Interviewer: A lysine projects from a target helix in the middle of this site, with two more lysines close by. The target is a bacterial protein annotated as "Transcription factor CBF/NF-Y/archaeal histone domain-containing protein".

Its sequence is: MSDLLVVASKIKKYIKEKSQMSTAASTLNVLSEIIKGVCDKAITNAQSDGRKTVMDRDVPQSSSGSSPSLD

The starting design, a 76-residue minibinder, is: SLYEILRKRRIAMSALEIVLSRFEEMKRTGNYTPEQAEEVVARYDAVFNFIVKNGTYSQELDDIEDRIDDLIVELT

Computed backbone of the complex, before any changes:
């Protein structure tokens, strides 16, 4: 694992402001790996469509089902 | 190796103690600008990236990080 793809302090602040809960350091690594996987999938989707720009529609999303987050 | 992980944990702990001290002083005195607080947040994020990059997780680091996170919520 090289660098986080997320800003740790911002994620920690969000979670603490919303829930007063702590965020373990290992959790940030897991979240970063999830984001990486989502980006990799979006890259593949754009490439499959012959594009050179990743667009919002390329990003796998769910509004009500399971998500890549680890809950 | 285990020796390398423990050495890097000690480095990370020392860096986090400095971050904590900076935020605690800011809270105690009220003498800081938003820019100064942001600078300390950036240093904190750099230490956190070091921890993740080197896999140097521990409960002791989590505990001091939680104290720092409380101060960040309060001061930023």
């Amino acid at each position: 694992m090289s660098d986080l793809l997320v800003v740790a302090s911002k994620i920690k602040k969000y979670i603490k402001e919303k829930s007063q809960m702590s965020t373990a350091a290992s959790t940030l690594n897991v979240l970063s790996e999830i984001i990486k996987g989502v980006c990799d999938k979006a890259i593949t989707n754009a490439q499959s469509d012959g594009r050179k720009t990743v667009m919002d529609r390329d990003v796998p999303q769910s509004s009500s089902g399971s998500s890549p987050s680890l809950d | 190796s285990l020796y390398e992980i423990l050495r890097k944990r000690r480095i990370a702990m020392s860096a986090l103690e400095i971050v904590l001290s900076r935020f605690e002083e800011m809270k105690r005195t009220g003498n800081y600008t938003p820019e100064q607080a942001e600078e300390v947040v950036a240093r904190y994020d750099a230490v956190f990236n070091f921890i993740v990059k080197n896999g140097t997780y521990s409960q002791e680091l989590d505990d001091i990080e939680d104290r720092i996170d409380d101060l960040i919520v309060e001061l930023t």

How does the binder meet that lysine?

Designer: That is target Lys12, which lies against binder Phe48 on helix 2 and forms a salt bridge with binder Asp69 on helix 3. These two helices and the loop between them supply most of the interface. Every structure and binding effect here is computed, not measured. Each step is compared with the parent sequence, meaning the best design up to that point.

Interviewer: What does E65K do, on helix 3?

Designer: It is predicted to weaken binding sharply. Binder Glu65 only grazes target Lys12 and Ala25, and with lysine there the binder cannot be placed reliably. Repulsion from the target's lysines is a plausible cause, though there is no dependable structure to confirm it.

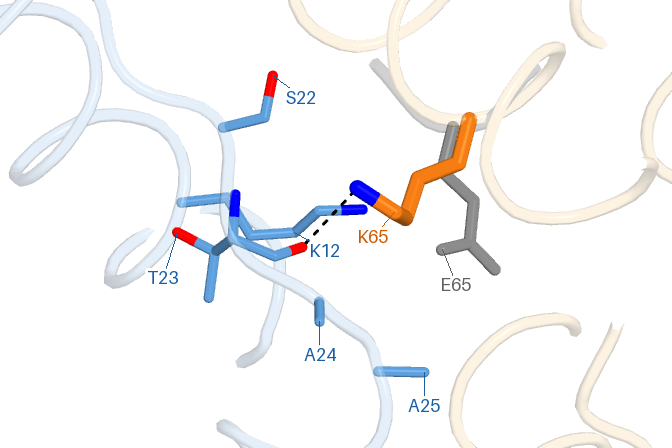
E65K near target Lys12 and Ala25, with the old side chain in gray, the new one in orange and target residues in blue. Only one of the repeated predictions is pictured each time, with dashes for its possible hydrogen bonds; a bond that most other predictions lack is treated as absent in the text.

Interviewer: And D69W, one turn along that helix?

Designer: The modelled interface deteriorates, and again the binder's placement is uncertain. Binder Asp69 rests against target Lys12 and Lys16 and pairs its charge with Lys12. Tryptophan is bulky and neutral, so it cannot supply that salt bridge.

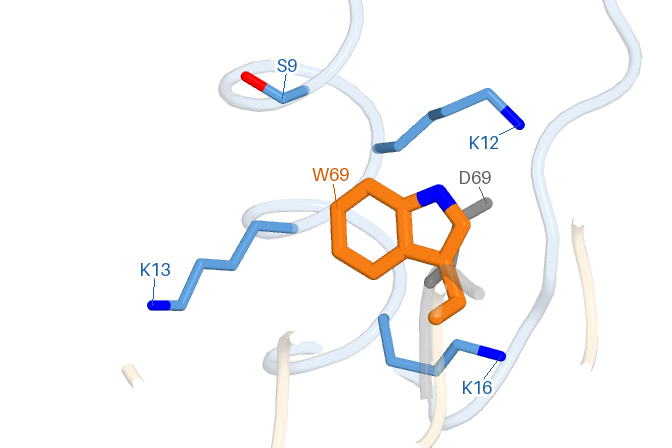
D69W beside target Ser9, Lys12, Lys13 and Lys16.

Interviewer: How does I51Y fare, on helix 2?

Designer: The modelled interface improves, and I51Y enters the parent sequence. Isoleucine hardly reaches target Ala25, whereas the longer tyrosine settles against it, probably covering that small nonpolar surface better. Binder Asn49 also gains contact with target Asp3 and a hydrogen bond to the backbone of target Leu4, although some packing is lost elsewhere.

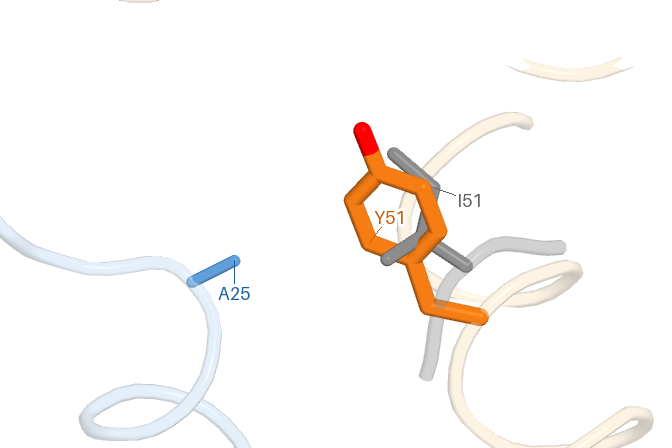
I51Y next to target Ala25.

Interviewer: What about G55Q, in the loop after helix 2?

Designer: Predicted binding is essentially unchanged, so the parent sequence stays. Neither glycine nor glutamine makes lasting contact with the target here. A salt bridge appears between binder Glu65 and target Lys12, with no evident benefit.

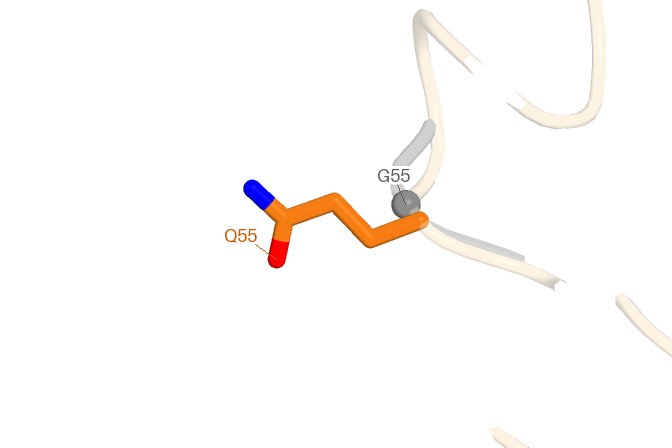
G55Q, with no target residue near enough to be drawn.

Interviewer: Back on helix 2, what comes of N49H?

Designer: This mutation is predicted to weaken binding. Histidine leans on target Leu4 but gives up the asparagine's hydrogen bond to that residue's backbone and its contact with target Asp3. Binder Tyr51 and Tyr57 also slip off target Ala25 and Ser26, respectively. The compact amide seems to suit this loop of the target better than a ring.

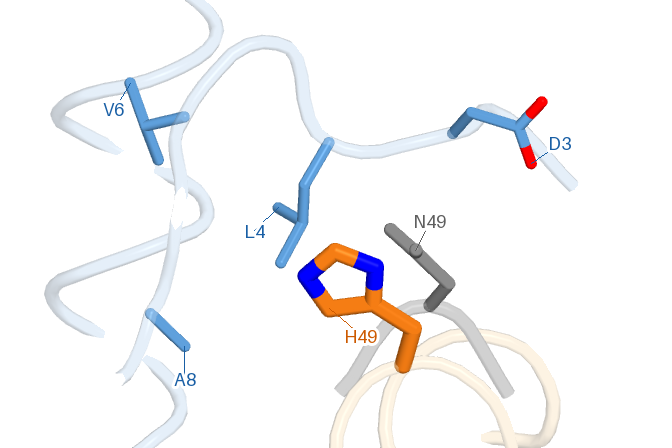
N49H beside target Asp3 and Leu4.

Interviewer: What happens with V41I+G55Q+E65S, spanning helix 2, the loop and helix 3?

Designer: Together they are predicted to strengthen binding, and all three are carried forward. Their own contacts are faint: binder Ile41 brushes target Ser9 as valine does, Gln55 now skims target Met1, and Ser65 stays at the fringe of target Lys12. Elsewhere, binder Tyr44, Val52 and Asp62 gain packing with target Ser9, Asn29 and Ala24, respectively, while binder Asn49 loses its Asp3 contact and backbone hydrogen bond on the target. G55Q alone is neutral, and no single mutation can take the credit.

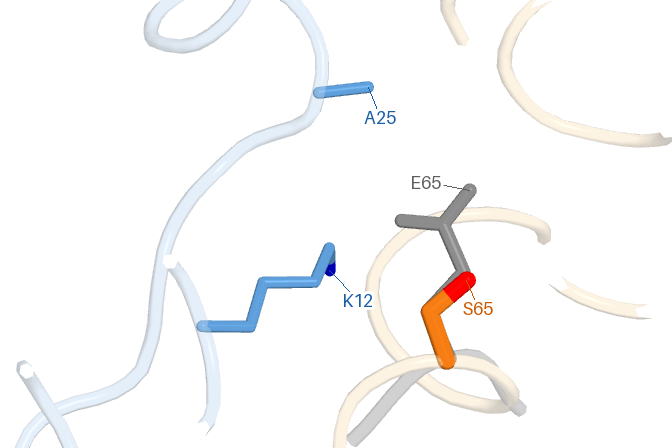
E65S with target Lys12 and Ala25.

Interviewer: And if that serine changes, in S65Y?

Designer: The modelled interface deteriorates. Tyrosine engages target Lys12 no more than serine does, while binder Asp62 loses target Ala24 and its hydrogen bond to the Ala25 backbone, and binder Val52 leaves target Asn29. The large ring may shift how the helices sit.

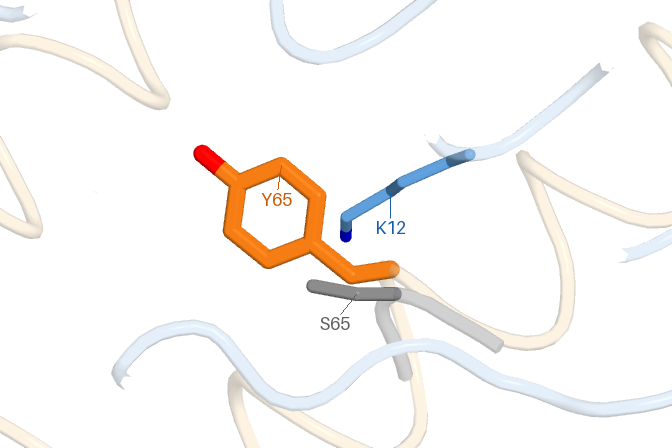
S65Y near target Lys12.

Interviewer: What does D66G do, next door?

Designer: Weaker binding is predicted. Binder Asp66 forms a salt bridge with target Lys16 and a hydrogen bond with target Ser22. Glycine has no side chain for either job, and its flexibility may also loosen helix 3.

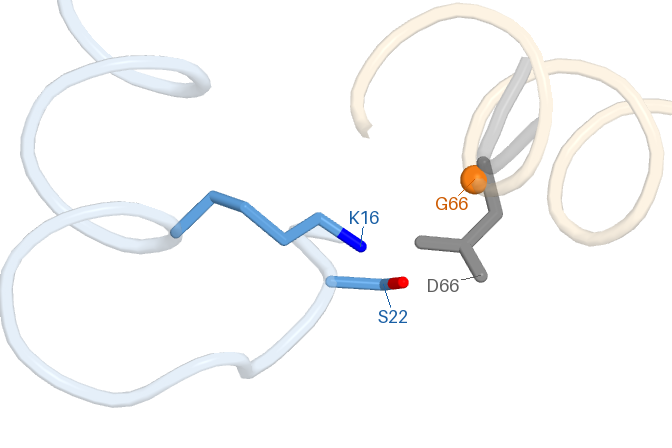
D66G facing target Lys16 and Ser22.

Interviewer: How about L16F, on helix 1?

Designer: The modelled interface improves, so L16F joins the parent sequence. Neither leucine nor phenylalanine has a persistent target contact, so direct contacts do not explain it. Binder Tyr44 gains packing and a hydrogen bond with target Lys12, and binder Val52 reaches target Ala25, while binder Asp62 loses target Ala24. Perhaps the larger side chain adjusts the binder's own fold.

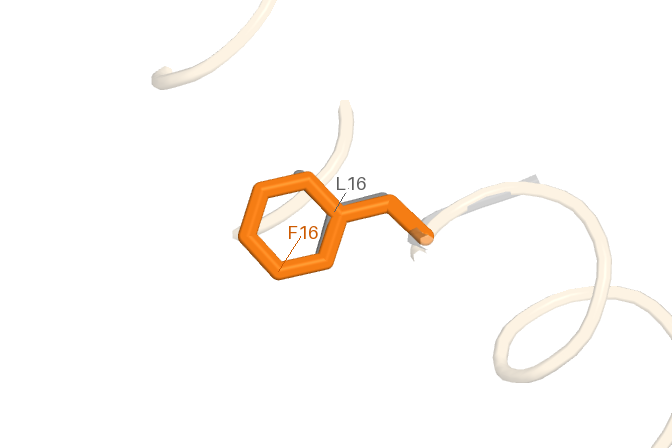
L16F, with no target residue within drawing distance.

Interviewer: Toward the end of helix 3, what is the effect of V73N?

Designer: The modelled interface deteriorates badly. Binder Val73 lies against target Lys16 and Glu17, whose side chains have nonpolar stems beneath their charged tips. Asparagine trades that packing for a hydrogen bond to target Lys13, and binder Tyr44 lets go of target Lys12. The new bond apparently cannot replace the nonpolar fit.

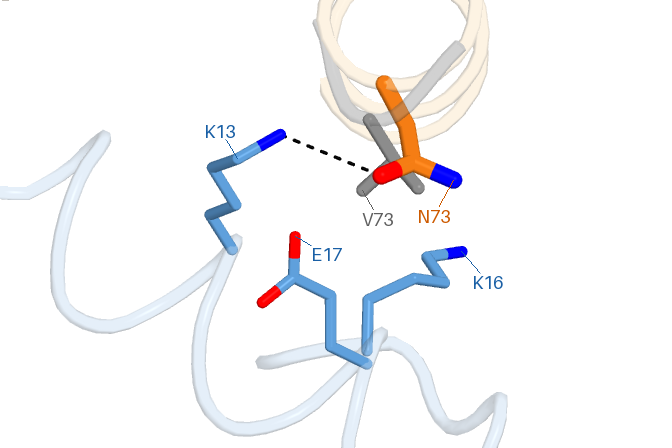
V73N among target Lys13, Lys16 and Glu17.

Interviewer: What does D66H give, on the same helix?

Designer: It is predicted to weaken binding. Histidine touches target Ser22, but the aspartate's hydrogen bond there and its salt bridge to target Lys16 are gone. Taken with glycine, this suggests that the position needs the carboxylate, and that filling the space is not enough.

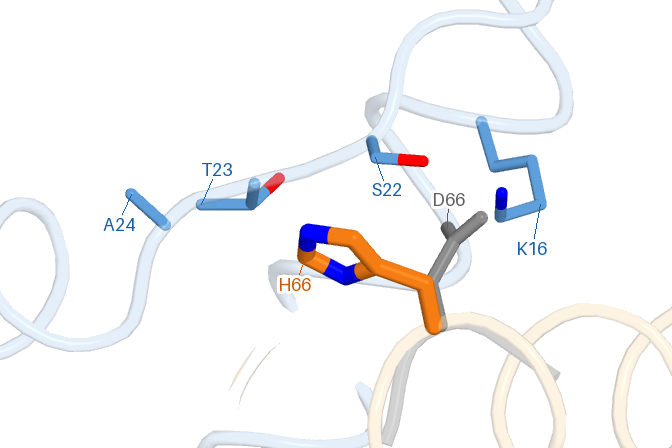
D66H beside target Lys16 and Ser22.

Interviewer: And I41G, on helix 2?

Designer: Here the modelled interface deteriorates. Both residues only skim target Ser9, and binder Ser65 and Thr76 even gain hydrogen bonds to the target, so the contacts leave this unexplained. Glycine's poor support for helices is one possibility.

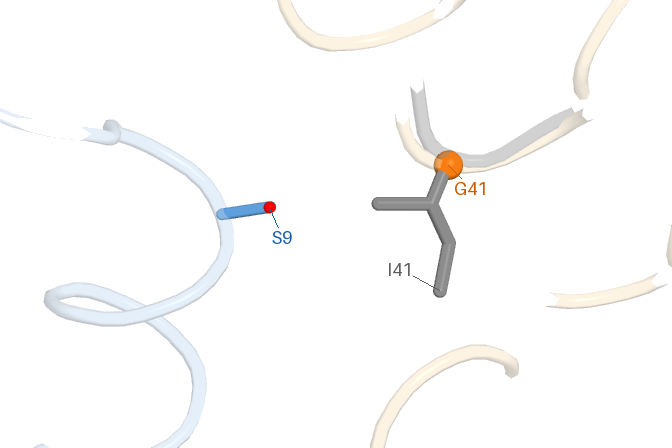
I41G near target Ser9.

Interviewer: How does Y57F+D62N+D70E turn out, across the loop and helix 3?

Designer: The combination is predicted to weaken binding greatly. Without the hydroxyl, binder Phe57 keeps target Ala25 but loses Ser26. Binder position 62 has only marginal contact before and after. Binder Glu70 still lies against target Lys16 but lacks the aspartate's salt bridge, so keeping a charge does not guarantee keeping its geometry. Binder Val52 also loses target Leu4 and Asn29. This step cannot tell us which mutation costs most.

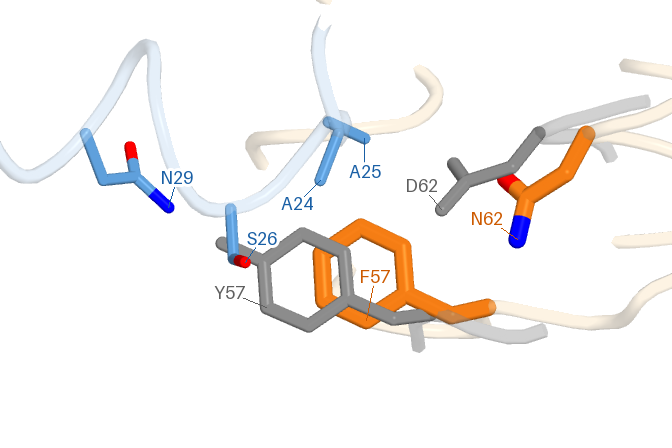
Y57F+D62N with target Ala24, Ala25, Ser26 and Asn29.

Interviewer: What about K53Y, near the end of helix 2?

Designer: The modelled interface holds about level, and the parent sequence keeps its lysine. Tyrosine retains the contact with target Met1 and drops the salt bridge to target Asp3. That peripheral charge pair seems to count for little.

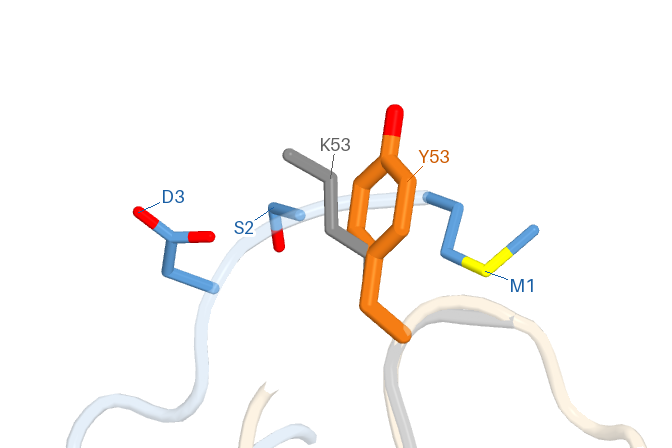
K53Y alongside target Met1, Ser2 and Asp3.

Interviewer: Returning to helix 3, what does D69F do?

Designer: Predicted binding weakens a great deal. Phenylalanine makes contact with target Ser9, Lys12 and Lys13, but the salt bridge to Lys12 is lost. Binder Asp66 switches its own bridge from target Lys16 to Lys12, and binder Tyr44 disengages from Lys12. Removing one charge appears to disturb the surrounding network.

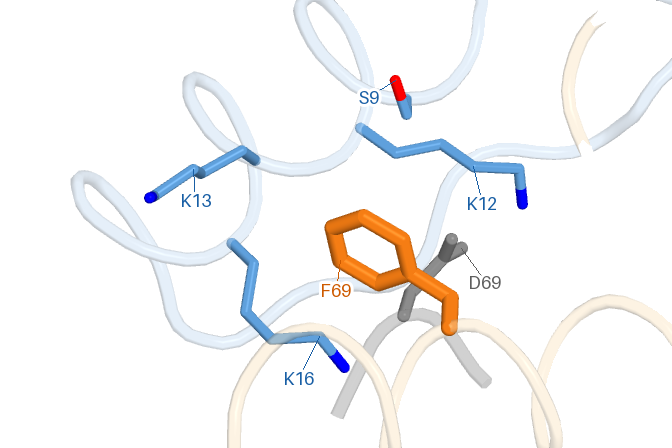
D69F amid target Ser9, Lys12, Lys13 and Lys16.

Interviewer: And D69Q, at the same position?

Designer: The modelled interface deteriorates severely. Glutamine touches target Lys12 and hydrogen-bonds to the backbone of target Ser9, but it cannot form the salt bridge, and binder Tyr44 again loses its hold on that lysine. Tryptophan, phenylalanine and glutamine are all neutral and larger than aspartate, which points to a need for a compact negative charge.

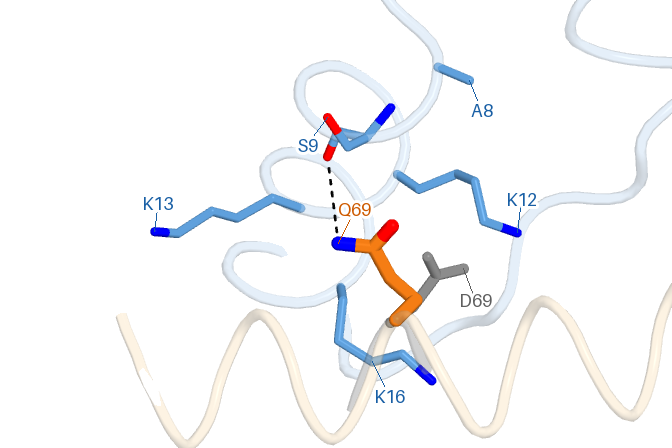
D69Q with target Ser9, Lys12 and Lys16.

Interviewer: What happens with F48L, on helix 2?

Designer: It is predicted to strengthen binding and becomes part of the parent sequence. Phenylalanine contacts target Ala8, Lys12, Ala25 and Leu28, and leucine keeps just Ala8 and Lys12. However, binder Val52 now reaches target Leu28 and binder Ser65 hydrogen-bonds to target Lys12, as binder Tyr44 releases it. A smaller nonpolar side chain may let its neighbors settle closer.

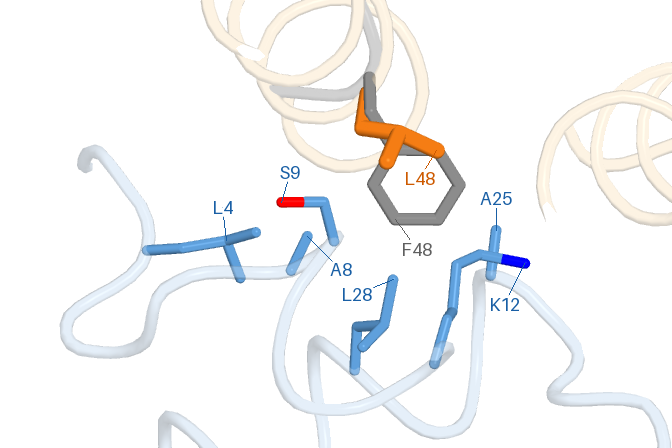
F48L among target Ala8, Lys12, Ala25 and Leu28.

Interviewer: From there, how does L48H fare?

Designer: The modelled interface deteriorates. Histidine keeps the leucine's contacts, adds target Ala25 and Leu28, and hydrogen-bonds to target Lys12, yet binder Val52 loses target Leu28 and binder Asn49 loses packing with target Leu4. Both rings tried here touch more of the target than leucine and do less well. They may crowd their neighbors, and histidine also brings polar atoms into a largely nonpolar patch.

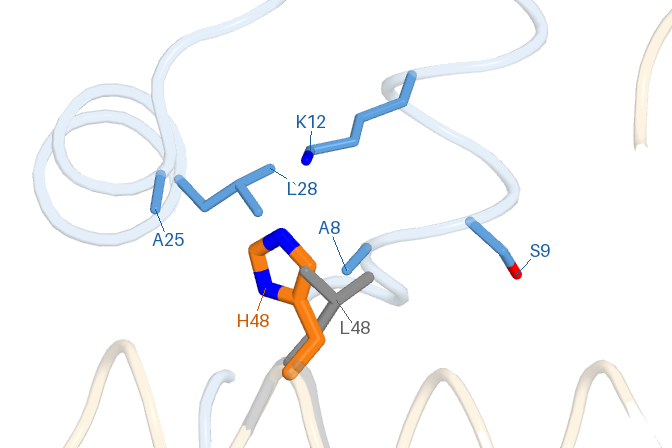
L48H facing target Ala8, Lys12, Ala25 and Leu28.

Interviewer: And V73R, on helix 3?

Designer: This mutation is predicted to weaken binding. Arginine stays against target Lys16 and reaches target Gln20 with a hydrogen bond, but gives up the valine's packing with target Glu17. As with asparagine, a polar bond seems a poor exchange, and a positive charge near the lysines may add to the cost.

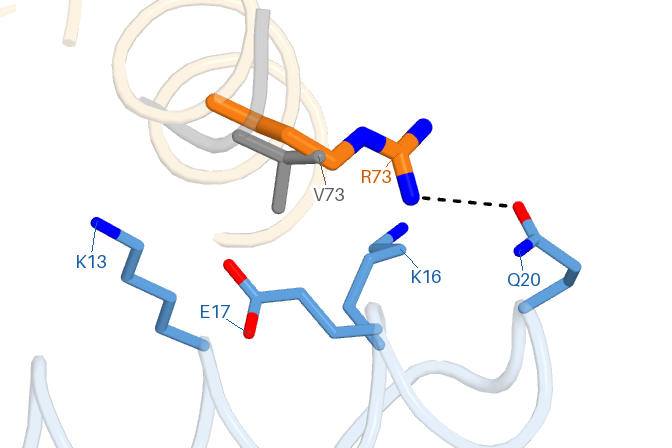
V73R near target Lys16, Glu17 and Gln20.

Interviewer: Which design ranks highest overall?

Designer: The one carrying L16F+V41I+F48L+I51Y+G55Q+E65S. Its modelled interface is far better than that of the starting design, and is predicted with confidence.

Its sequence is: SLYEILRKRRIAMSAFEIVLSRFEEMKRTGNYTPEQAEEVIARYDAVLNFYVKNQTYSQELDDISDRIDDLIVELT

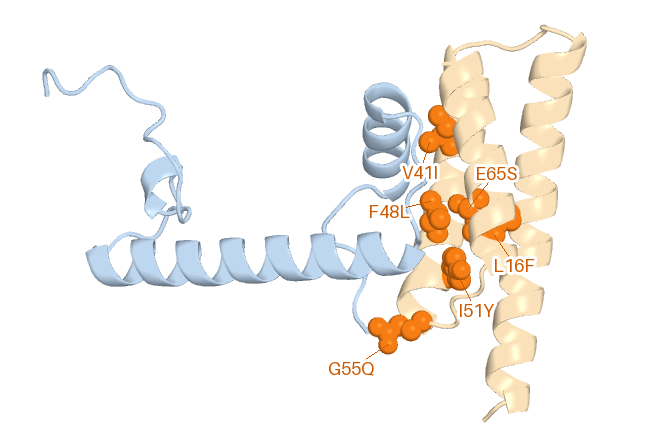
The whole final complex, with the target in pale blue, the binder in pale orange and side chains that differ from the start as orange spheres.

Interviewer: So what does this target want from a binder?

Designer: The predictions favor an acidic face on helix 3, with binder Asp69 paired to target Lys12, and binder Asp66 to target Lys16 and Ser22. Binder Asp70 also bridges to target Lys16, though its contribution is not isolated. Beside them, a small nonpolar residue, binder Val73, suits the stems of target Lys16 and Glu17.

On helix 2, they favor moderately sized nonpolar side chains, Leu48 and Val52, over the patch formed by target Leu4, Ala8, Ala25 and Leu28, with binder Tyr51 and the loop's Tyr57 covering target Ala25. Binder Asn49 hydrogen-bonds to the backbone of target Leu4, and binder Asp45, which is never varied, to target Ser9. Binder Phe16 appears to help indirectly.

The predictions argue against removing the charge at binder positions 66 or 69, placing lysine or tyrosine at 65, putting polar residues at 73, using rings at 48 or histidine at 49, and introducing glycine at helical positions 41 or 66. They favor keeping the central salt bridges and a snug nonpolar fit over adding contacts at their expense.